The target is an ANTAR domain-containing protein from Streptomyces.

Target sequence: MRAENAWLRRALAGRPVIDQARGILMATAECTAEQAWYILRQTSQHANRKVREVAGEVVADATGTVPPGPVRTHLREAVRRHRAARREAS

Starting binder sequence: MLSKKEIKKRRKDKKKMLKLANEAADEKDPKKAYKILKKLDKIAKKYGLHPFERFLDIAKKAIEKGEELSFEIRADIYYEVQFAIEDLEDEE

This is the structural model for those sequences.
Amino acid sequence: MRAENAWLRRALAGRPVIDQARGILMATAECTAEQAWYILRQTSQHANRKVREVAGEVVADATGTVPPGPVRTHLREAVRRHRAARREAS
Amino acid sequence: MLSKKEIKKRRKDKKKMLKLANEAADEKDPKKAYKILKKLDKIAKKYGLHPFERFLDIAKKAIEKGEELSFEIRADIYYEVQFAIEDLEDEE
């Protein structure tokens, strides 16, 4: 019970921003939910940042006022790779 | 306050958890995922954390049904490992 409650609280705290970021990426990179997750995961790995932090940067970038940082650079590279792969397949 | 020895042990455990998280994220086979989750659960229990019990049950049911793990479950496992790591860092 205690472990289950702690897990749920932790998931609720981090999950909304991750879901928002996936939705933003689905629209802006024209990808599926799974592909958006892959972009976030690759960005997290390359930037050495948690997925929740990468997701926060995606949401902040979409609202237009956050200066660029290393996470944004890796994110843009991951999106470019996805878009290039899709153009070749069509 | 954590000793230098405890901080070093936590770093090793966090690195192992991250490695296992990446293995689980790529693992559709519920039998293999169950083994990865058991390793994650063993590490988390050292710190009084039990975030993987739900996923162990999901993997067990998938084994019984002969089904692969969905990407949403694999993503959730990856999130949960990083949340567990945050919990360890908050205690430091």

All structures and binding effects here are computed predictions, not measurements.

Problem: Binder Tyr79 lies against target Arg15, Ile18, Trp37 and Val51, while Glu92 has no steady partner. Does alanine in place of Tyr79, with glutamine in place of Glu92, make a weaker binder?

Solution: Yes, far weaker by prediction, so the starting design remains the parent for the next mutant. No reliable complex emerges, probably because alanine leaves a largely hydrophobic patch uncovered.

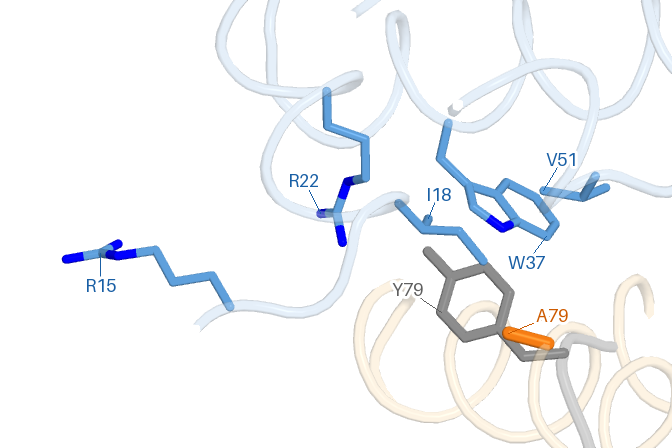
Alanine in place of Tyr79 near target Ile18, Trp37 and Val51, with the old side chain gray, the new orange and target residues blue. In every panel, a dashed line is a polar contact in that particular model; the text follows the consensus of the predictions, so the two can differ.

Problem: Binder Glu89 forms a salt bridge with target Lys50. Is phenylalanine in place of Glu89 worth it?

Solution: Probably not; predicted binding falls, and the parent stays. The mutant's placement is uncertain, perhaps because the ring cannot supply the lost charge.

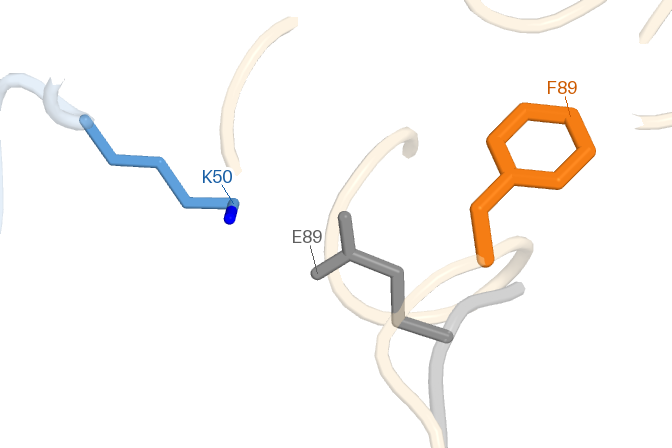
Phenylalanine in place of Glu89, overlaid on the parent's pose near target Lys50.

Problem: Binder Ala25 touches target Arg41, and Tyr79 covers the patch around target Ile18. Does asparagine in place of Ala25, with leucine in place of Tyr79, weaken or strengthen association?

Solution: It strengthens predicted association, and this mutant becomes the parent. Asn25 rests against and hydrogen-bonds to target Trp37 and Arg41, while Leu79 retains target Ile18, Trp37 and Val51. Either mutation could contribute.

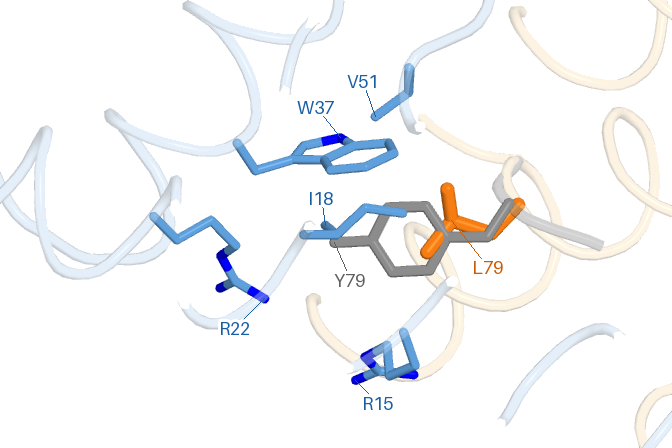
Leucine in place of Tyr79, near target Ile18, Trp37 and Val51.

Problem: Binder Phe71 nestles against target Glu34, Trp37 and Tyr38. Does arginine in place of Phe71 affect binding at all?

Solution: Yes, predicted binding drops sharply, and the parent stays. No dependable binding arrangement appears. Despite the nearby glutamate, this aromatic surface seems to prefer a ring to a positive charge.

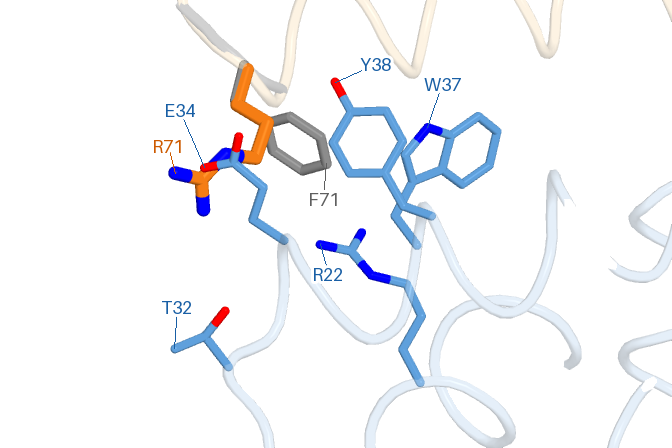
Arginine in place of Phe71, overlaid on the parent's pose near target Glu34, Trp37 and Tyr38.

Problem: Binder Asp26 pairs with target Arg41, and Leu79 contacts target Ile18, Trp37 and Val51. Does glutamate in place of Asp26, with threonine in place of Leu79, make a weaker binder?

Solution: Yes, the prediction is weaker, so neither is kept. Glu26 preserves the salt bridge, but Thr79 trades hydrophobic contact for a hydrogen bond to target Arg15, the likelier cost.

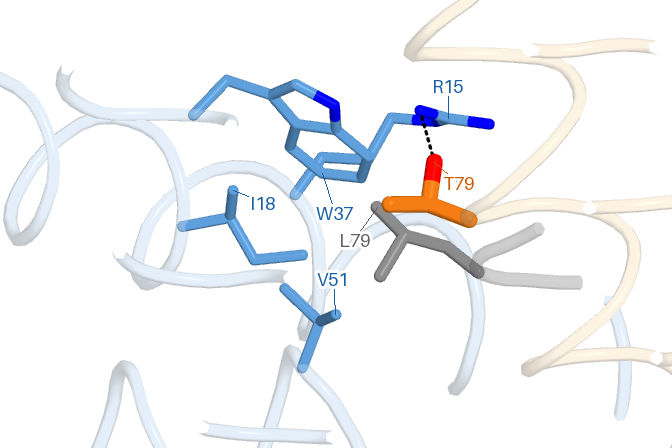
Threonine in place of Leu79, near target Arg15, Ile18, Trp37 and Val51.

Problem: Binder Gln82 touches target Lys50 and Val51, hydrogen-bonding to the valine's backbone. Is serine in place of Gln82 worthwhile?

Solution: Probably not; binding is expected to fall, and the parent stays. Serine makes no steady contact, apparently being too short to reach.

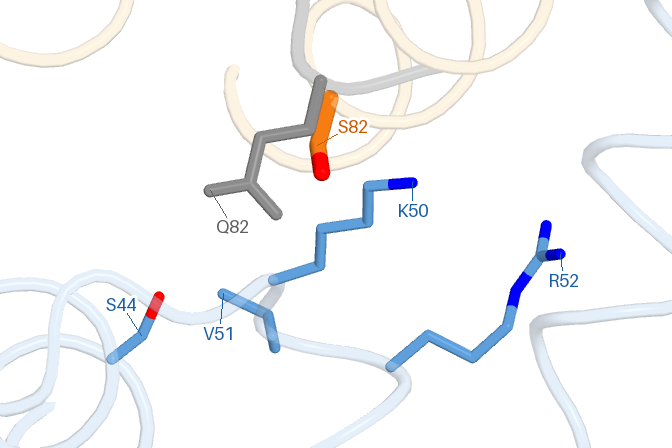
Serine in place of Gln82, near target Lys50 and Val51.

Problem: Binder Glu72 and Glu86 form salt bridges with target Arg22 and Arg52, respectively. Does leucine in place of Glu72, with alanine in place of Glu86, weaken or strengthen association?

Solution: It greatly weakens predicted association, and both are discarded. No convincing complex forms. Removing acids opposite a basic surface is the likely cause, though their separate roles are unresolved.

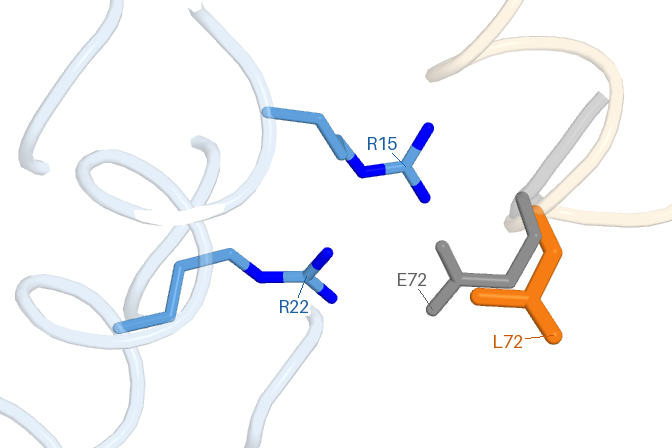
Leucine in place of Glu72, overlaid on the parent's pose near target Arg15 and Arg22.

Problem: Binder Asn25 hydrogen-bonds to target Trp37 and Arg41, and Arg54 touches target Trp7. Does methionine in place of Asn25, with tyrosine in place of Arg54, do anything to binding?

Solution: Yes, it lowers predicted binding, and the parent stays. Met25 touches target Trp37, Tyr38 and Arg41 without those hydrogen bonds, and Tyr54 finds no steady partner. Either loss may matter.

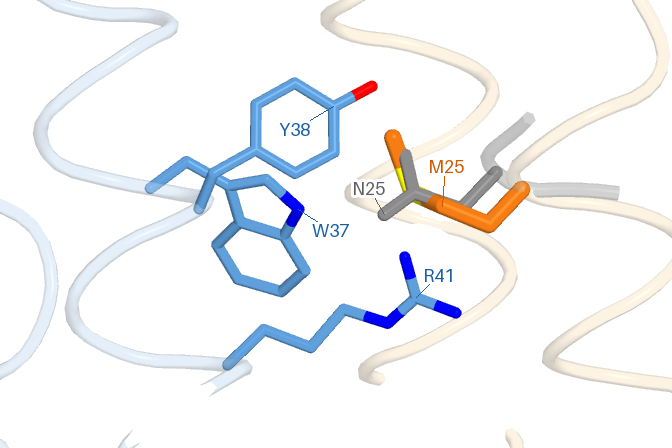
Methionine in place of Asn25, near target Trp37, Tyr38 and Arg41.

Problem: Binder Phe71 and Leu79 both lean on target Trp37. Does lysine in place of Phe71, with valine in place of Leu79, make a weaker binder?

Solution: Yes, much weaker in the model, so neither is kept. The mutant cannot be placed reliably. Lysine may share arginine's mismatch, and valine may reach less far than leucine.

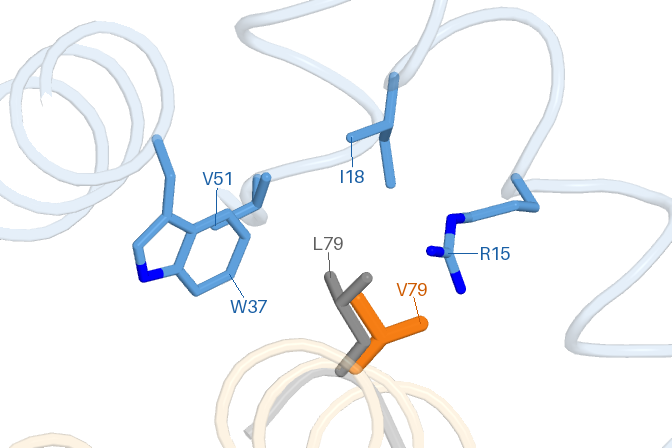
Valine in place of Leu79, overlaid on the parent's pose near target Ile18, Trp37 and Val51.

Problem: Binder Gln82 meets target Lys50 and the Val51 backbone. Is lysine in place of Gln82 worth trying?

Solution: Probably not; a steep fall in binding is predicted, and the parent stays. No trustworthy pose results, plausibly because target Lys50 and Arg52 repel the added charge.

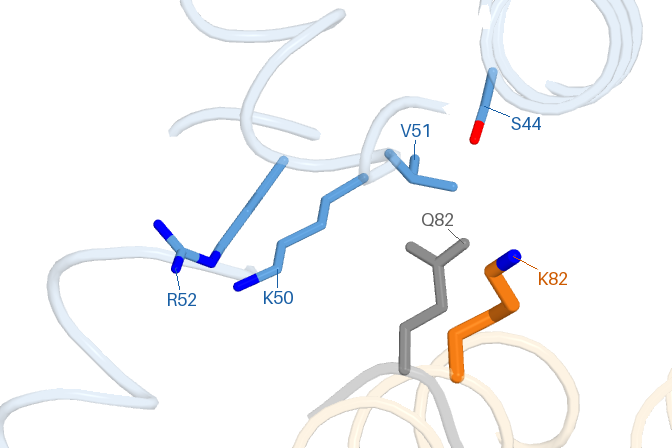
Lysine in place of Gln82, near target Lys50, Val51 and Arg52.

Problem: Binder Ala75 touches target Trp37. Does methionine in place of Ala75 weaken or strengthen association?

Solution: It strengthens predicted association, giving a new parent. Met75 keeps that contact and reaches target Arg15 and Arg22, while binder Tyr78 gains a hydrogen bond to target Gln45. The long, flexible side chain probably fills space that alanine leaves empty.

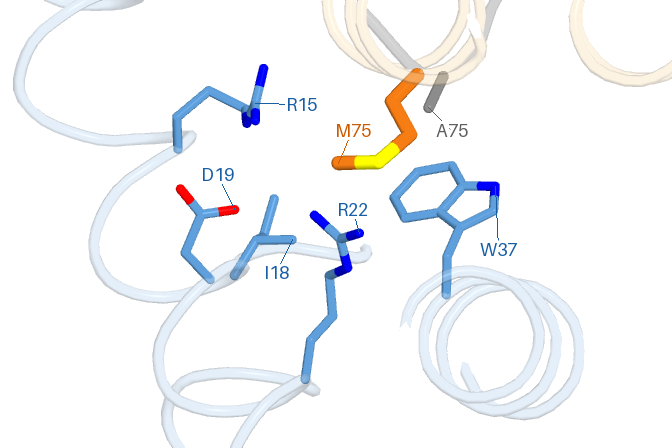
Methionine in place of Ala75, near target Arg15, Arg22 and Trp37.

Problem: Binder Arg54 now lacks a steady partner, and Asp87 pairs with target Arg9 and Arg10. Does leucine in place of Arg54, with glutamate in place of Asp87, change binding at all?

Solution: Yes, predicted binding improves, and both carry forward. Leu54 only grazes target Ala6, and Glu87 target Arg9, which explains little. The gain may be indirect: binder Glu80 now pairs with target Arg9, and binder Phe83 meets target Leu12.

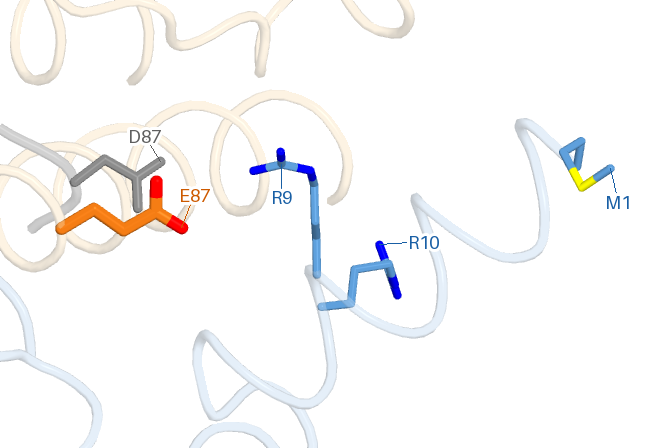
Glutamate in place of Asp87, near target Arg9 and Arg10.

Problem: Binder Phe71 contacts target Glu34, Trp37 and Tyr38, and Gln82 hydrogen-bonds to target Ser44 and the Val51 backbone. Does methionine in place of Phe71, with aspartate in place of Gln82, make a weaker binder?

Solution: Yes, far weaker as modelled, and the parent stays. The binder shifts, and Met71 misses both aromatic residues. Asp82 gains a salt bridge to target Arg52, apparently too little to offset the losses, which include glutamine's hydrogen bonds.

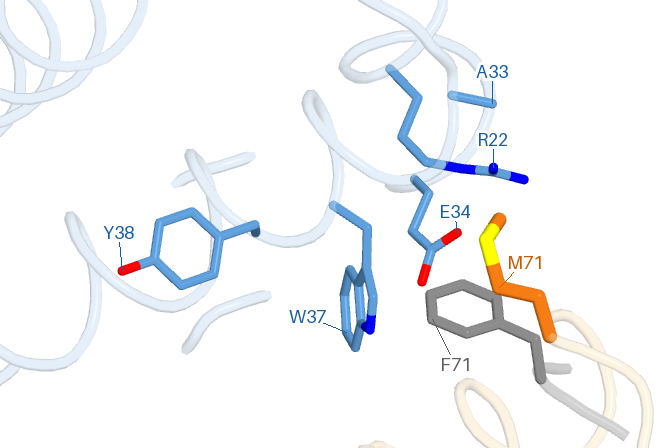
Methionine in place of Phe71, near target Ala33, Glu34, Trp37 and Tyr38.

Problem: Binder Leu49, in a loop, has no steady target contact, while Gln82 bonds to target Ser44 and Val51. Is isoleucine in place of Leu49, with aspartate in place of Gln82, worth it?

Solution: Probably not; computed binding falls, so neither is kept. Ile49 also stays clear of the target, and Asp82 merely brushes target Lys50 and Val51, suggesting that glutamine's reach and hydrogen bonds matter.

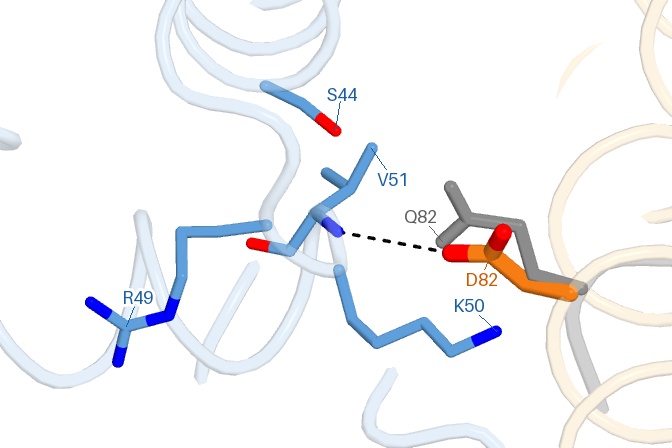
Aspartate in place of Gln82, near target Ser44, Lys50 and Val51.

Problem: Binder Phe71 sits against target Glu34, Trp37 and Tyr38. Does methionine in place of Phe71, alone, weaken or strengthen association?

Solution: It weakens predicted association, and the parent stays. Met71 settles on target Ala33 and Glu34, away from the rings, and binder Asn25 loses some contacts. Hydrophobicity alone seems insufficient here.

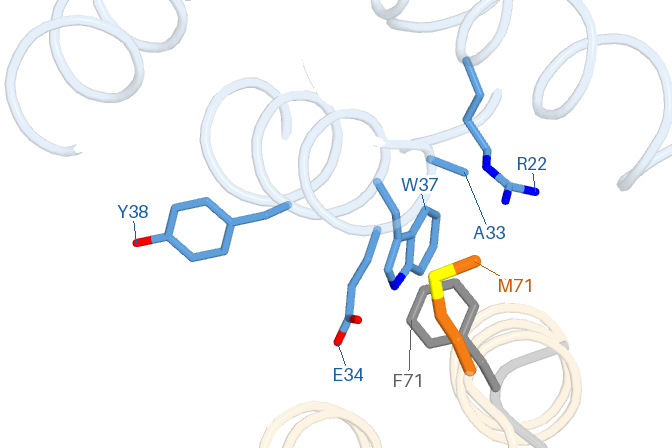
Methionine in place of Phe71, near target Ala33, Glu34, Trp37 and Tyr38.

Problem: Binder Asn25 hydrogen-bonds to target Trp37 and Arg41. Does alanine in place of Asn25 do anything to binding?

Solution: Yes, it greatly weakens predicted binding, so asparagine stays. Alanine only skims target Tyr38 and Arg41, and binder Phe71 loses target Tyr38. Asparagine's hydrogen bonds probably steady this whole region.

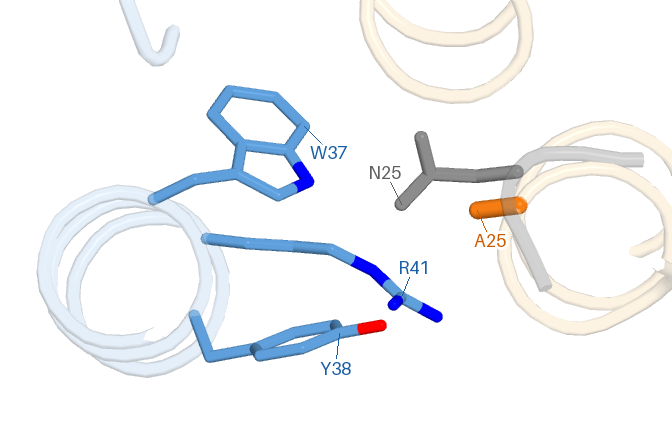
Alanine in place of Asn25, near target Trp37, Tyr38 and Arg41.

Problem: Binder Leu54 grazes target Ala6, and Glu80 pairs with target Arg9. Does arginine in place of Leu54, with alanine in place of Glu80, make a weaker binder?

Solution: No, predicted binding is about the same, and the parent stays. The salt bridge disappears and Arg54 approaches like-charged target Arg2, but new binder contacts with target Leu8 and Leu12 may compensate.

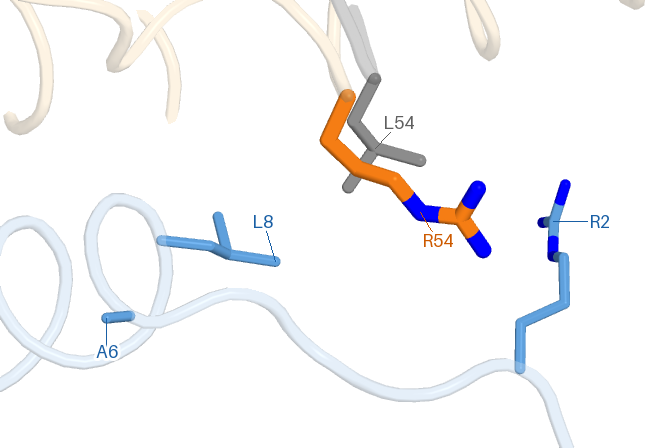
Arginine in place of Leu54, near target Arg2, Ala6 and Leu8.

Problem: Binder Asn25 bonds to target Trp37 and Arg41, and Leu54 lightly touches target Ala6. Is alanine in place of Asn25, with arginine in place of Leu54, worthwhile?

Solution: Probably not; binding is predicted to fall, and the parent stays. Ala25 touches target Arg41 without hydrogen bonding, the likely cost, and Arg54 has no steady partner. The contacts do not explain why the drop is milder than with Ala25 alone.

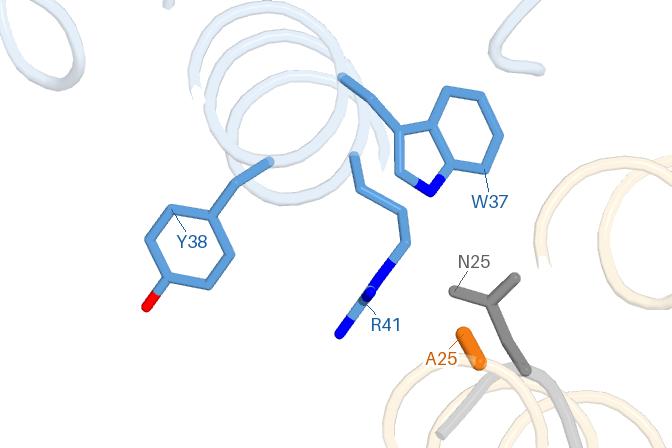
Alanine in place of Asn25, near target Trp37, Tyr38 and Arg41.

The best design carries Asn25, Leu54, Met75, Leu79 and Glu87, and is predicted to bind far better than the start.

Final binder sequence: MLSKKEIKKRRKDKKKMLKLANEANDEKDPKKAYKILKKLDKIAKKYGLHPFELFLDIAKKAIEKGEELSFEIRMDIYLEVQFAIEELEDEE

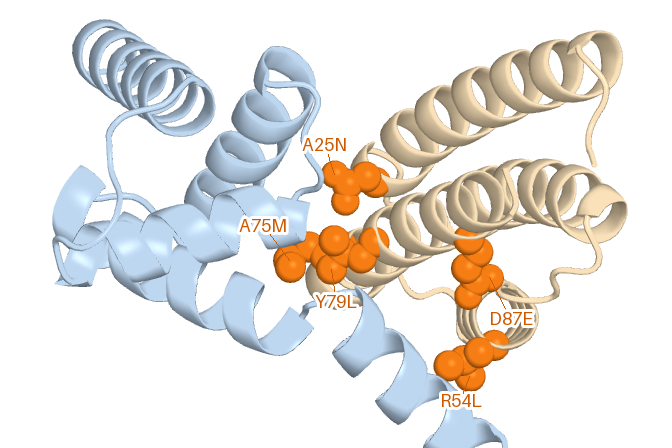
The final complex, with the target pale blue, the binder pale orange and side chains that differ from the start as orange spheres.

The predictions favor a binder that surrounds target Trp37, mostly from its fourth helix: an aromatic ring at 71, a long nonpolar methionine at 75, and leucine at 79, alongside the untested Tyr78. They favor neutral hydrogen-bonding amides at binder position 25, facing target Trp37 and Arg41, and at 82, reaching target Ser44 and the Val51 backbone. Acids at binder positions 26, 72, 76, 86 and 89 complement the target's arginines and lysine, though only 89 is tested alone. Binder positions 54 and 80 appear more tolerant. The predictions argue against positive charge at 71 or 82, short side chains at 25, 79 or 82, and stripping away the acids at 72, 86 and 89.